The target is the Fe-S cluster assembly protein HesB from a Chloroflexota bacterium.

Target sequence: MGNPEMYVDLAPEFTDAGTPVIKFTNDDDANELLANDPNALLIAIVLDQQISTTKAFSGPRDLKQRLGHLDPAQIAEMDEEEFLTIFREKPAIHRFPASMGKRVQAACAMVRDEFENNAENIWDNQPDAKTIMKRLGGVPGVGPAKQKIAILLLARYYGMDIPGWRDVIPVELPD

Starting minibinder sequence: MKKFTKEEKKIYMKKLEELIEKAKDEKEEEKLKALLFALMLSNDEKFAEEVYDKVMKVLNSYQ

Predicted starting complex, target first:
Amino acid sequence: MGNPEMYVDLAPEFTDAGTPVIKFTNDDDANELLANDPNALLIAIVLDQQISTTKAFSGPRDLKQRLGHLDPAQIAEMDEEEFLTIFREKPAIHRFPASMGKRVQAACAMVRDEFENNAENIWDNQPDAKTIMKRLGGVPGVGPAKQKIAILLLARYYGMDIPGWRDVIPVELPD
Amino acid sequence: MKKFTKEEKKIYMKKLEELIEKAKDEKEEEKLKALLFALMLSNDEKFAEEVYDKVMKVLNSYQ
Repeated sequence: MGNPEMYVDLAPEFTDAGTPVIKFTNDDDANELLANDPNALLIAIVLDQQISTTKAFSGPRDLKQRLGHLDPAQIAEMDEEEFLTIFREKPAIHRFPASMGKRVQAACAMVRDEFENNAENIWDNQPDAKTIMKRLGGVPGVGPAKQKIAILLLARYYGMDIPGWRDVIPVELPD
Repeated sequence: MKKFTKEEKKIYMKKLEELIEKAKDEKEEEKLKALLFALMLSNDEKFAEEVYDKVMKVLNSYQ
């Protein structure tokens, strides 16, 4: 289930139609959603803390199954407690559903208000890495490390031309 | 500069995942996850050399 061998060499791979081949999870439906829906990718990045990366990256598919959509405006406008109830349905999307659900709703509100309801607009039209990181920093809980993870994914795995991505070198030593 | 073999990637990704599970706070966890993603995506020769040095320094600091 989160087999490290699946992730060992995630060189960019694309279908004949130009869609990225995603292999973050053992679930083909979750992987296809991440390949095709920028809103799902953003939500996965938000969820990727205090749980395994595999669980975080499966979360958008689970959420979509429960809601019937991943529309940012609808998520942002949903009653908070009703949304958290969906996060808590077994299997829970996150071990800390109250804080993470609020962060997902906040991320969706930013996409609705600042990016025309499409997370792709955060990184589309080839802004440089620094600009993308600044935009992502508007989401609660998306600090410098998560911003760098996003740049690495977009540039190296999704194959996007992102000026300045090479200056994104992960991690100082932990304390 | 050296880069990871396929077998080394498997070993060091597993070690990073173990450190992530033991991270003392969200800041340490996030830094280690960023390094894990860099290791997973280090197929470009120049980038791979940079990642190798950082991964080895981090792993050695936990010994």

All structures and effects on binding described here are computed rather than measured, and may be mistaken.

E30Q leaves the predicted hold on the target tighter than that of the starting design. In binder helix 2, glutamate only grazes the target, whereas glutamine hydrogen-bonds to the target's K146 and the backbone of its D48. An amide can donate a hydrogen bond where a carboxylate cannot, and probably sits more comfortably near the acidic D48. This candidate becomes the working design.

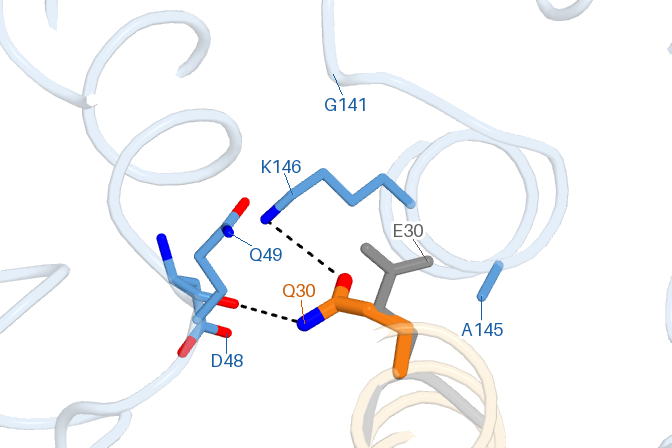
E30Q near target D48, Q49 and K146, with the old side chain gray, the new one orange and target residues blue. Throughout, dashed lines are the polar contacts of just the one model drawn; the text goes by what most predictions agree on, which may be fewer bonds.

Given K31Q/S61K, predicted binding rises. Binder position 31 trades a salt bridge with target E172 for packing against P174. In helix 3, where serine made no lasting contact, the longer lysine hydrogen-bonds to the backbone of target P174 and D175. Its charge plausibly suits this acidic tail, although neither mutation can be credited alone. Both are carried forward.

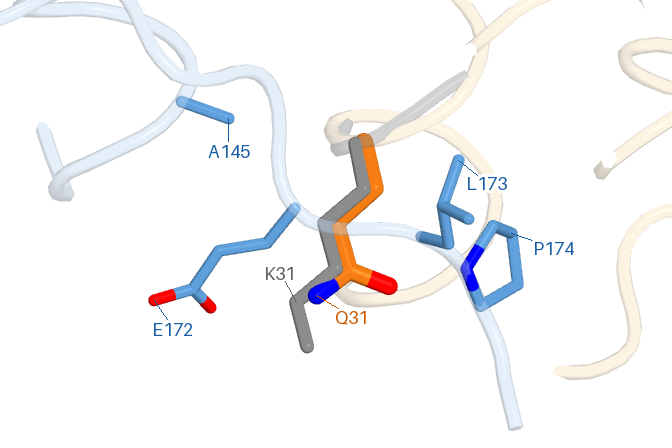
K31Q beside target E172, L173 and P174.

When introduced into the working design, E29A/A38S/E50G is predicted to impair binding severely. Alanine at 29 gives up packing against target Q49 and Q50 and a hydrogen bond to the Q50 backbone. The binder's S38 places a hydroxyl near hydrophobic target residues, G50 loses a faint contact with target I169, and the binder shifts. The lost glutamate contacts are a likely contributor, and the candidate is discarded.

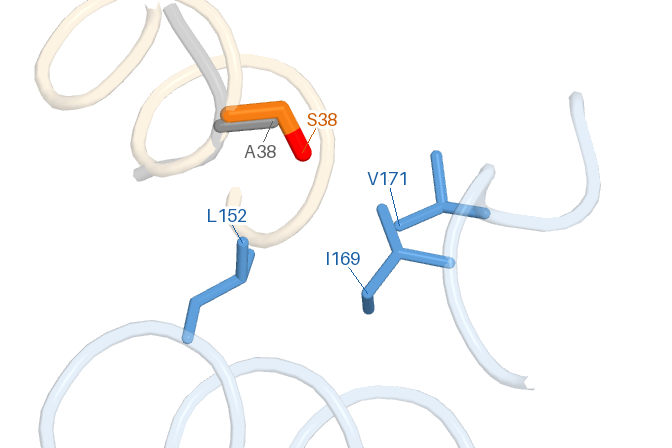
A38S with target L152, I169 and V171.

With E17P/K46E, the binder is expected to bind more weakly than the working design. Both positions acquire contacts they lacked, the proline against target M1 and the glutamate in a salt bridge with target R166. These gains do not explain the decline. Proline, which has no backbone amide hydrogen, may disturb helix 1, but its effect is not isolated. Neither mutation is kept.

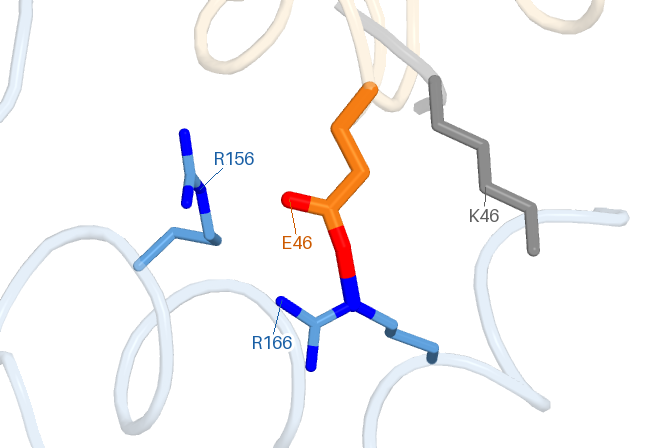
K46E with target R156 and R166.

With the working design as the baseline, K3F/E17P lowers predicted affinity. Neither position engages the target steadily before or after, and the binder's M40 even gains packing against target Y7 and F24. The proline shared with the previous candidate again suggests a cost to helix 1, though the phenylalanine may contribute. The pair is set aside.

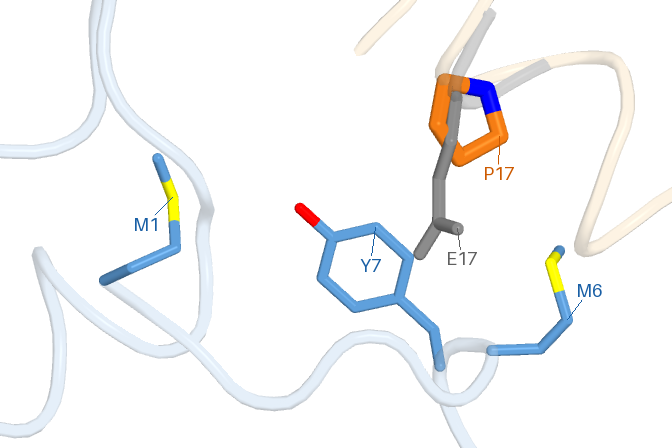
E17P with target M1, M6 and Y7.

L35I/K54F/V58W leaves the modelled hold much looser than that of the working design. The new aromatic residues meet the target's tail further along, position 54 moving from P170 and V171 to V171 through L173, and position 58 from L173 to P174. The binder also loses a light touch from position 35 to target V171 and the salt bridge from D44 to target R166. The larger rings may fit poorly against the tail, and the candidate is dropped.

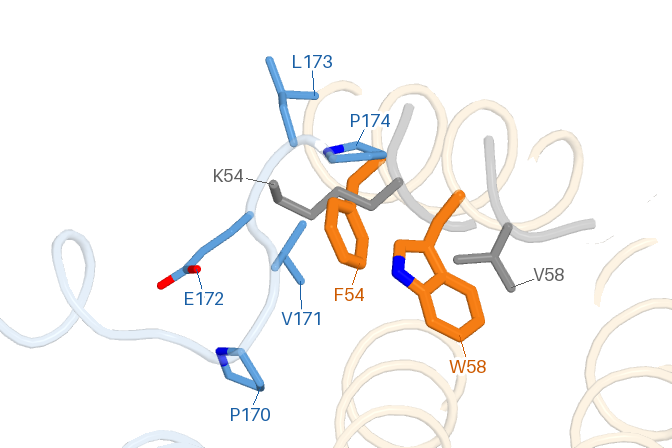
K54F and V58W along target residues P170 to P174.

Predicted binding drops sharply given E29P/F47Y/E50R. The binder adopts a different pose, in which P29 has none of the glutamate's contacts with target Q49 and Q50. Binder position 47 leaves the target's hydrophobic L152, W165 and I169 for D9, L10 and A11, while the new arginine pairs with target D9. A proline in helix 2 or a hydroxyl in that hydrophobic patch could disfavor the original arrangement. The working design stands.

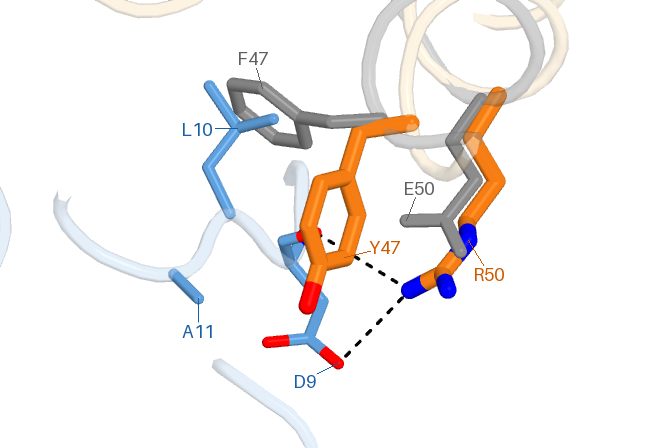
F47Y and R at position 50 (E50R) near target D9, L10 and A11, with the old binder laid onto the new pose.

When introduced, E26F/E28A has essentially no effect on predicted binding. Phenylalanine rests against target Q49, replacing a hydrogen bond to that residue and a salt bridge with target R103, while alanine retains little of the packing against target P174. The original contacts appear dispensable or compensated, and the mutations are not adopted.

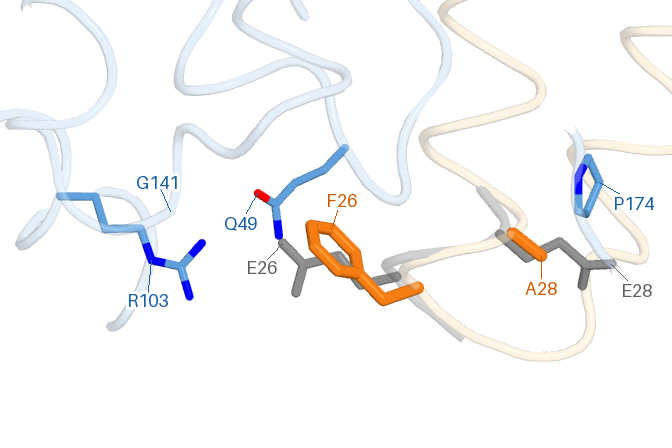
E26F and E28A with target Q49, R103 and P174.

Evaluated alone, K46E gives a binder predicted to bind far more weakly than the working design. The pose changes, yet neither lysine nor glutamate holds a steady target contact, so local contacts offer no explanation. The charge reversal may act at longer range, and the salt bridge with target R166 seen earlier does not recur. The binder keeps K46.

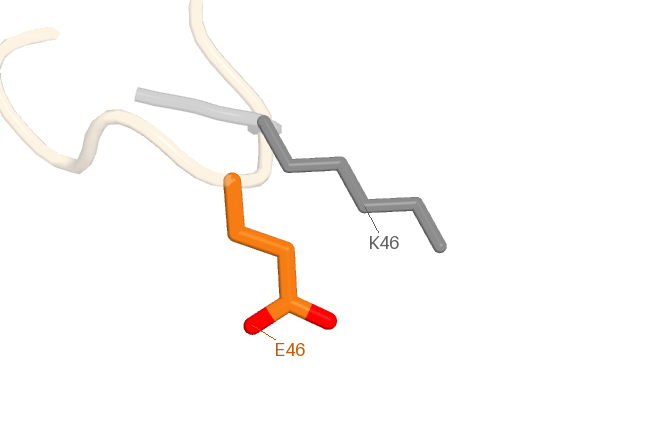
K46E with the old binder laid onto the new pose and no target residue close enough to draw.

Relative to the working design, A34L/K54H lowers computed affinity. Leucine adds target A145 and K148 to alanine's contacts with I149 and V171, and histidine preserves the packing on target P170 and V171. However, the binder's L41 loses target L153, and its D44 loses target R166. Extra bulk at 34 may lever helix 2 away from its seat. The candidate is not retained.

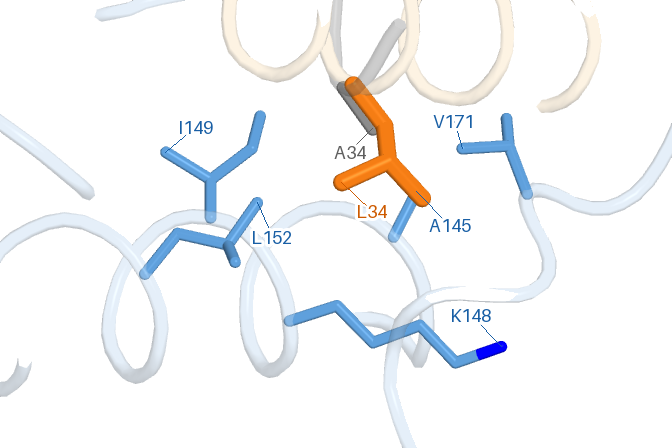
A34L among target A145, K148, I149 and V171.

E26S leaves the predicted hold about as it was. Serine only brushes target Q49, without glutamate's hydrogen bond to it or the salt bridge with target R103. Together with the phenylalanine variant, this suggests that those interactions contribute little. The working design keeps E26.

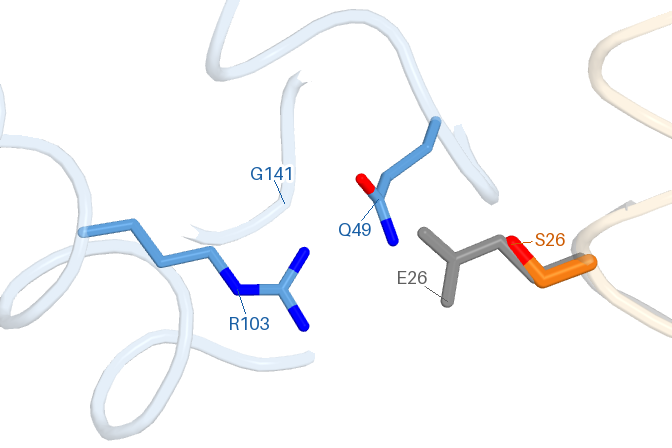
E26S with target Q49, R103 and G141.

Given E50Q/Y62R, modelled binding falls steeply. Binder position 50 exchanges a marginal contact with target I169 for one with L173, and arginine loses tyrosine's slight contact with target P174 and D175. The binder shifts, separating its E29 from target Q50 and its Q31 from target P174. Such faint original contacts hardly account for so large an effect. The pair is rejected.

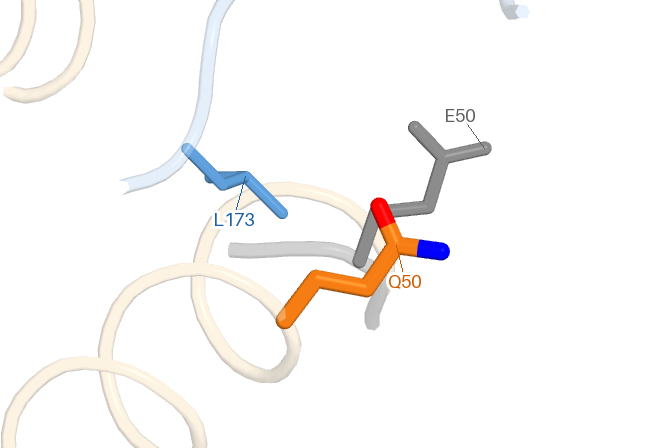
E50Q near target L173, with the old binder laid onto the new pose.

Introducing L41F/D44I greatly impairs predicted binding. Phenylalanine meets the same target residues as leucine, namely L10, L152, L153, R156 and Y157, while isoleucine in the binder's loop forfeits the salt bridge with target R166 and scarcely reaches R156. The lost charge pair, a poorer fit of the rigid ring, or both may be responsible. Neither mutation is carried forward.

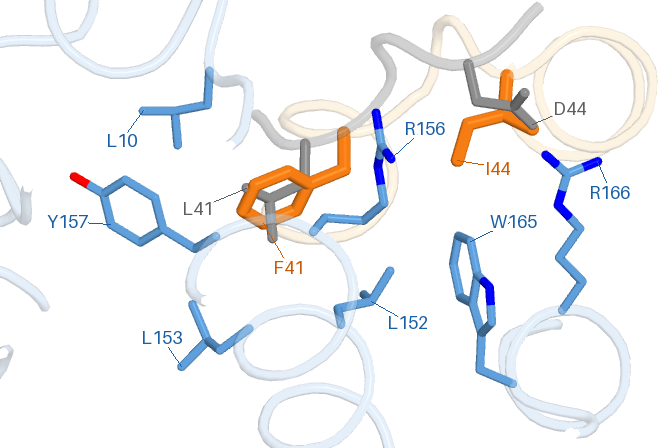
L41F and D44I with target L10, L152, L153, R156, Y157 and R166.

With the reversion Q30E, the binder is expected to bind more weakly than the working design. Glutamate still lies against target K146 but loses the hydrogen bonds to it and to the target's D48 backbone. The hydrogen bond from binder K33 to target T53, which arrived with glutamine, also disappears. This supports a preference for the neutral amide, and Q30 stays.

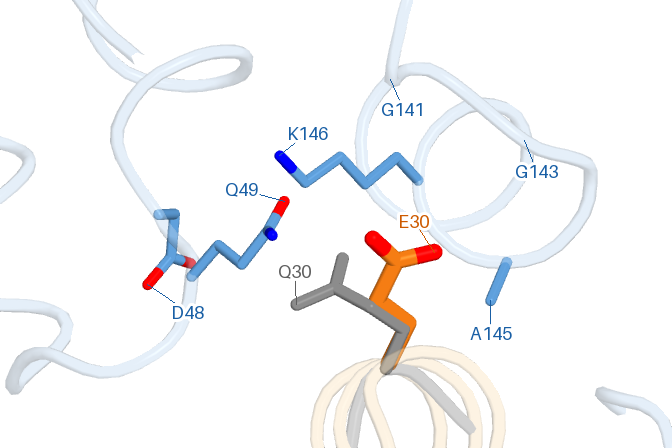
Q30E with target D48, Q49 and K146.

Against the same baseline, L41I/Y62I lowers predicted affinity. Isoleucine at 41 keeps target L152 and R156 but no longer reaches L10, L153 or Y157, and position 62 loses its weak contact with the target's tail. Branching close to the backbone probably fills the pocket less well than leucine does, although the two mutations are not separated. The working design is unchanged.

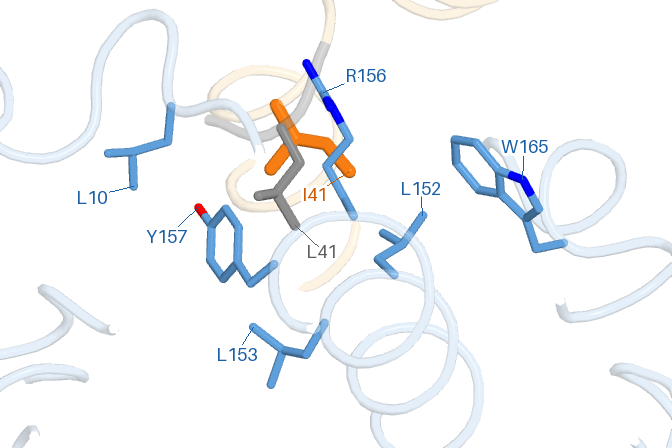
L41I with target L10, L152, L153, R156 and Y157.

E29K/Q31D/K33E leaves the predicted hold far looser. The binder cannot be placed reliably, so its new contacts are unknown. Previously, its K33 formed a salt bridge with target D48 and hydrogen bonds to T53 and the I51 backbone, its E29 engaged target Q49 and Q50, and its Q31 lay against target P174. Acids at 33 and 31 might be repelled by the target's D48 and acidic tail. The candidate is abandoned.

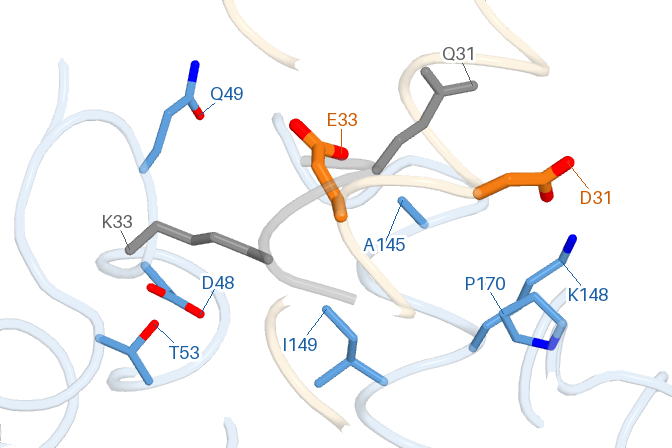
K33E and Q31D with target D48, Q49, T53 and P170.

Given K10I/E17G/E50Q, predicted binding rises. Isoleucine lies against target E5 as well as V8, which lysine already touched. The binder's G17 makes no steady contact, and position 50 swaps a glancing contact with target I169 for one with R166. Elsewhere, binder M13, A34 and L36 gain packing against target P4, A145 and M1, respectively. Closer packing around the target's N-terminus may explain the gain, though no single mutation is isolated. All three are kept.

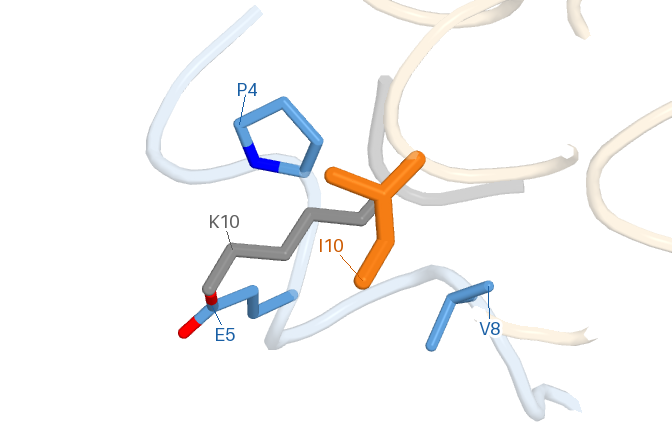
K10I with target P4, E5 and V8.

The best design overall carries K10I/E17G/E30Q/K31Q/E50Q/S61K and is predicted to bind far better than the starting design, with a confidently modelled interface.

Final sequence: MKKFTKEEKIIYMKKLGELIEKAKDEKEEQQLKALLFALMLSNDEKFAEQVYDKVMKVLNKYQ

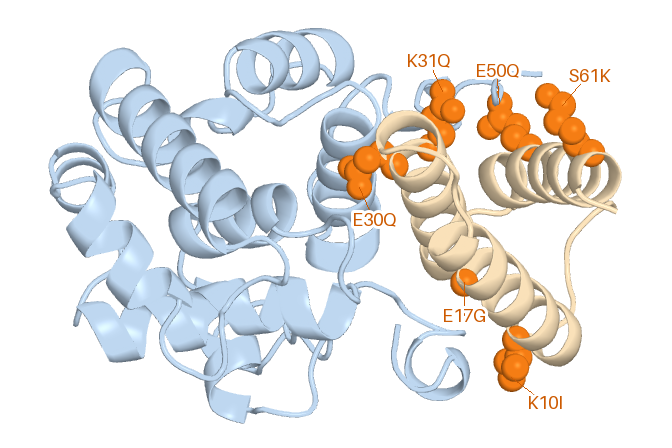
The final complex, with the target pale blue, the binder pale orange and side chains that differ from the start as orange spheres.

The predictions favor a binder whose helix 2 presents a closely fitted hydrophobic face: a small A34 against target A145 and I149, an aromatic F37, never varied here, against target F24, F57 and L153, and L41 among target L10, L152 and Y157. The binder's F47 extends this face to target W165 and I169, while its I10 and M13 cover the target's N-terminal region.

Around that core, the favored polar groups are a glutamate at 29 for target Q49 and Q50, a neutral amide at 30 and a lysine at 33 for target D48, and an acid at 44 for target R166. Glutamine at 31 and lysine at 61 together suit the target's tail. Of these preferences, only the amide at 30 is isolated by single mutations, and position 26 tolerates quite different side chains.

The predictions disfavor an acid at binder position 30 or 46. On the less direct evidence of combined mutations, they also argue against prolines within helices, charge reversal at 29 and 33, added bulk at 34, 54 and 58, and replacement of the binder's L41 or Y62.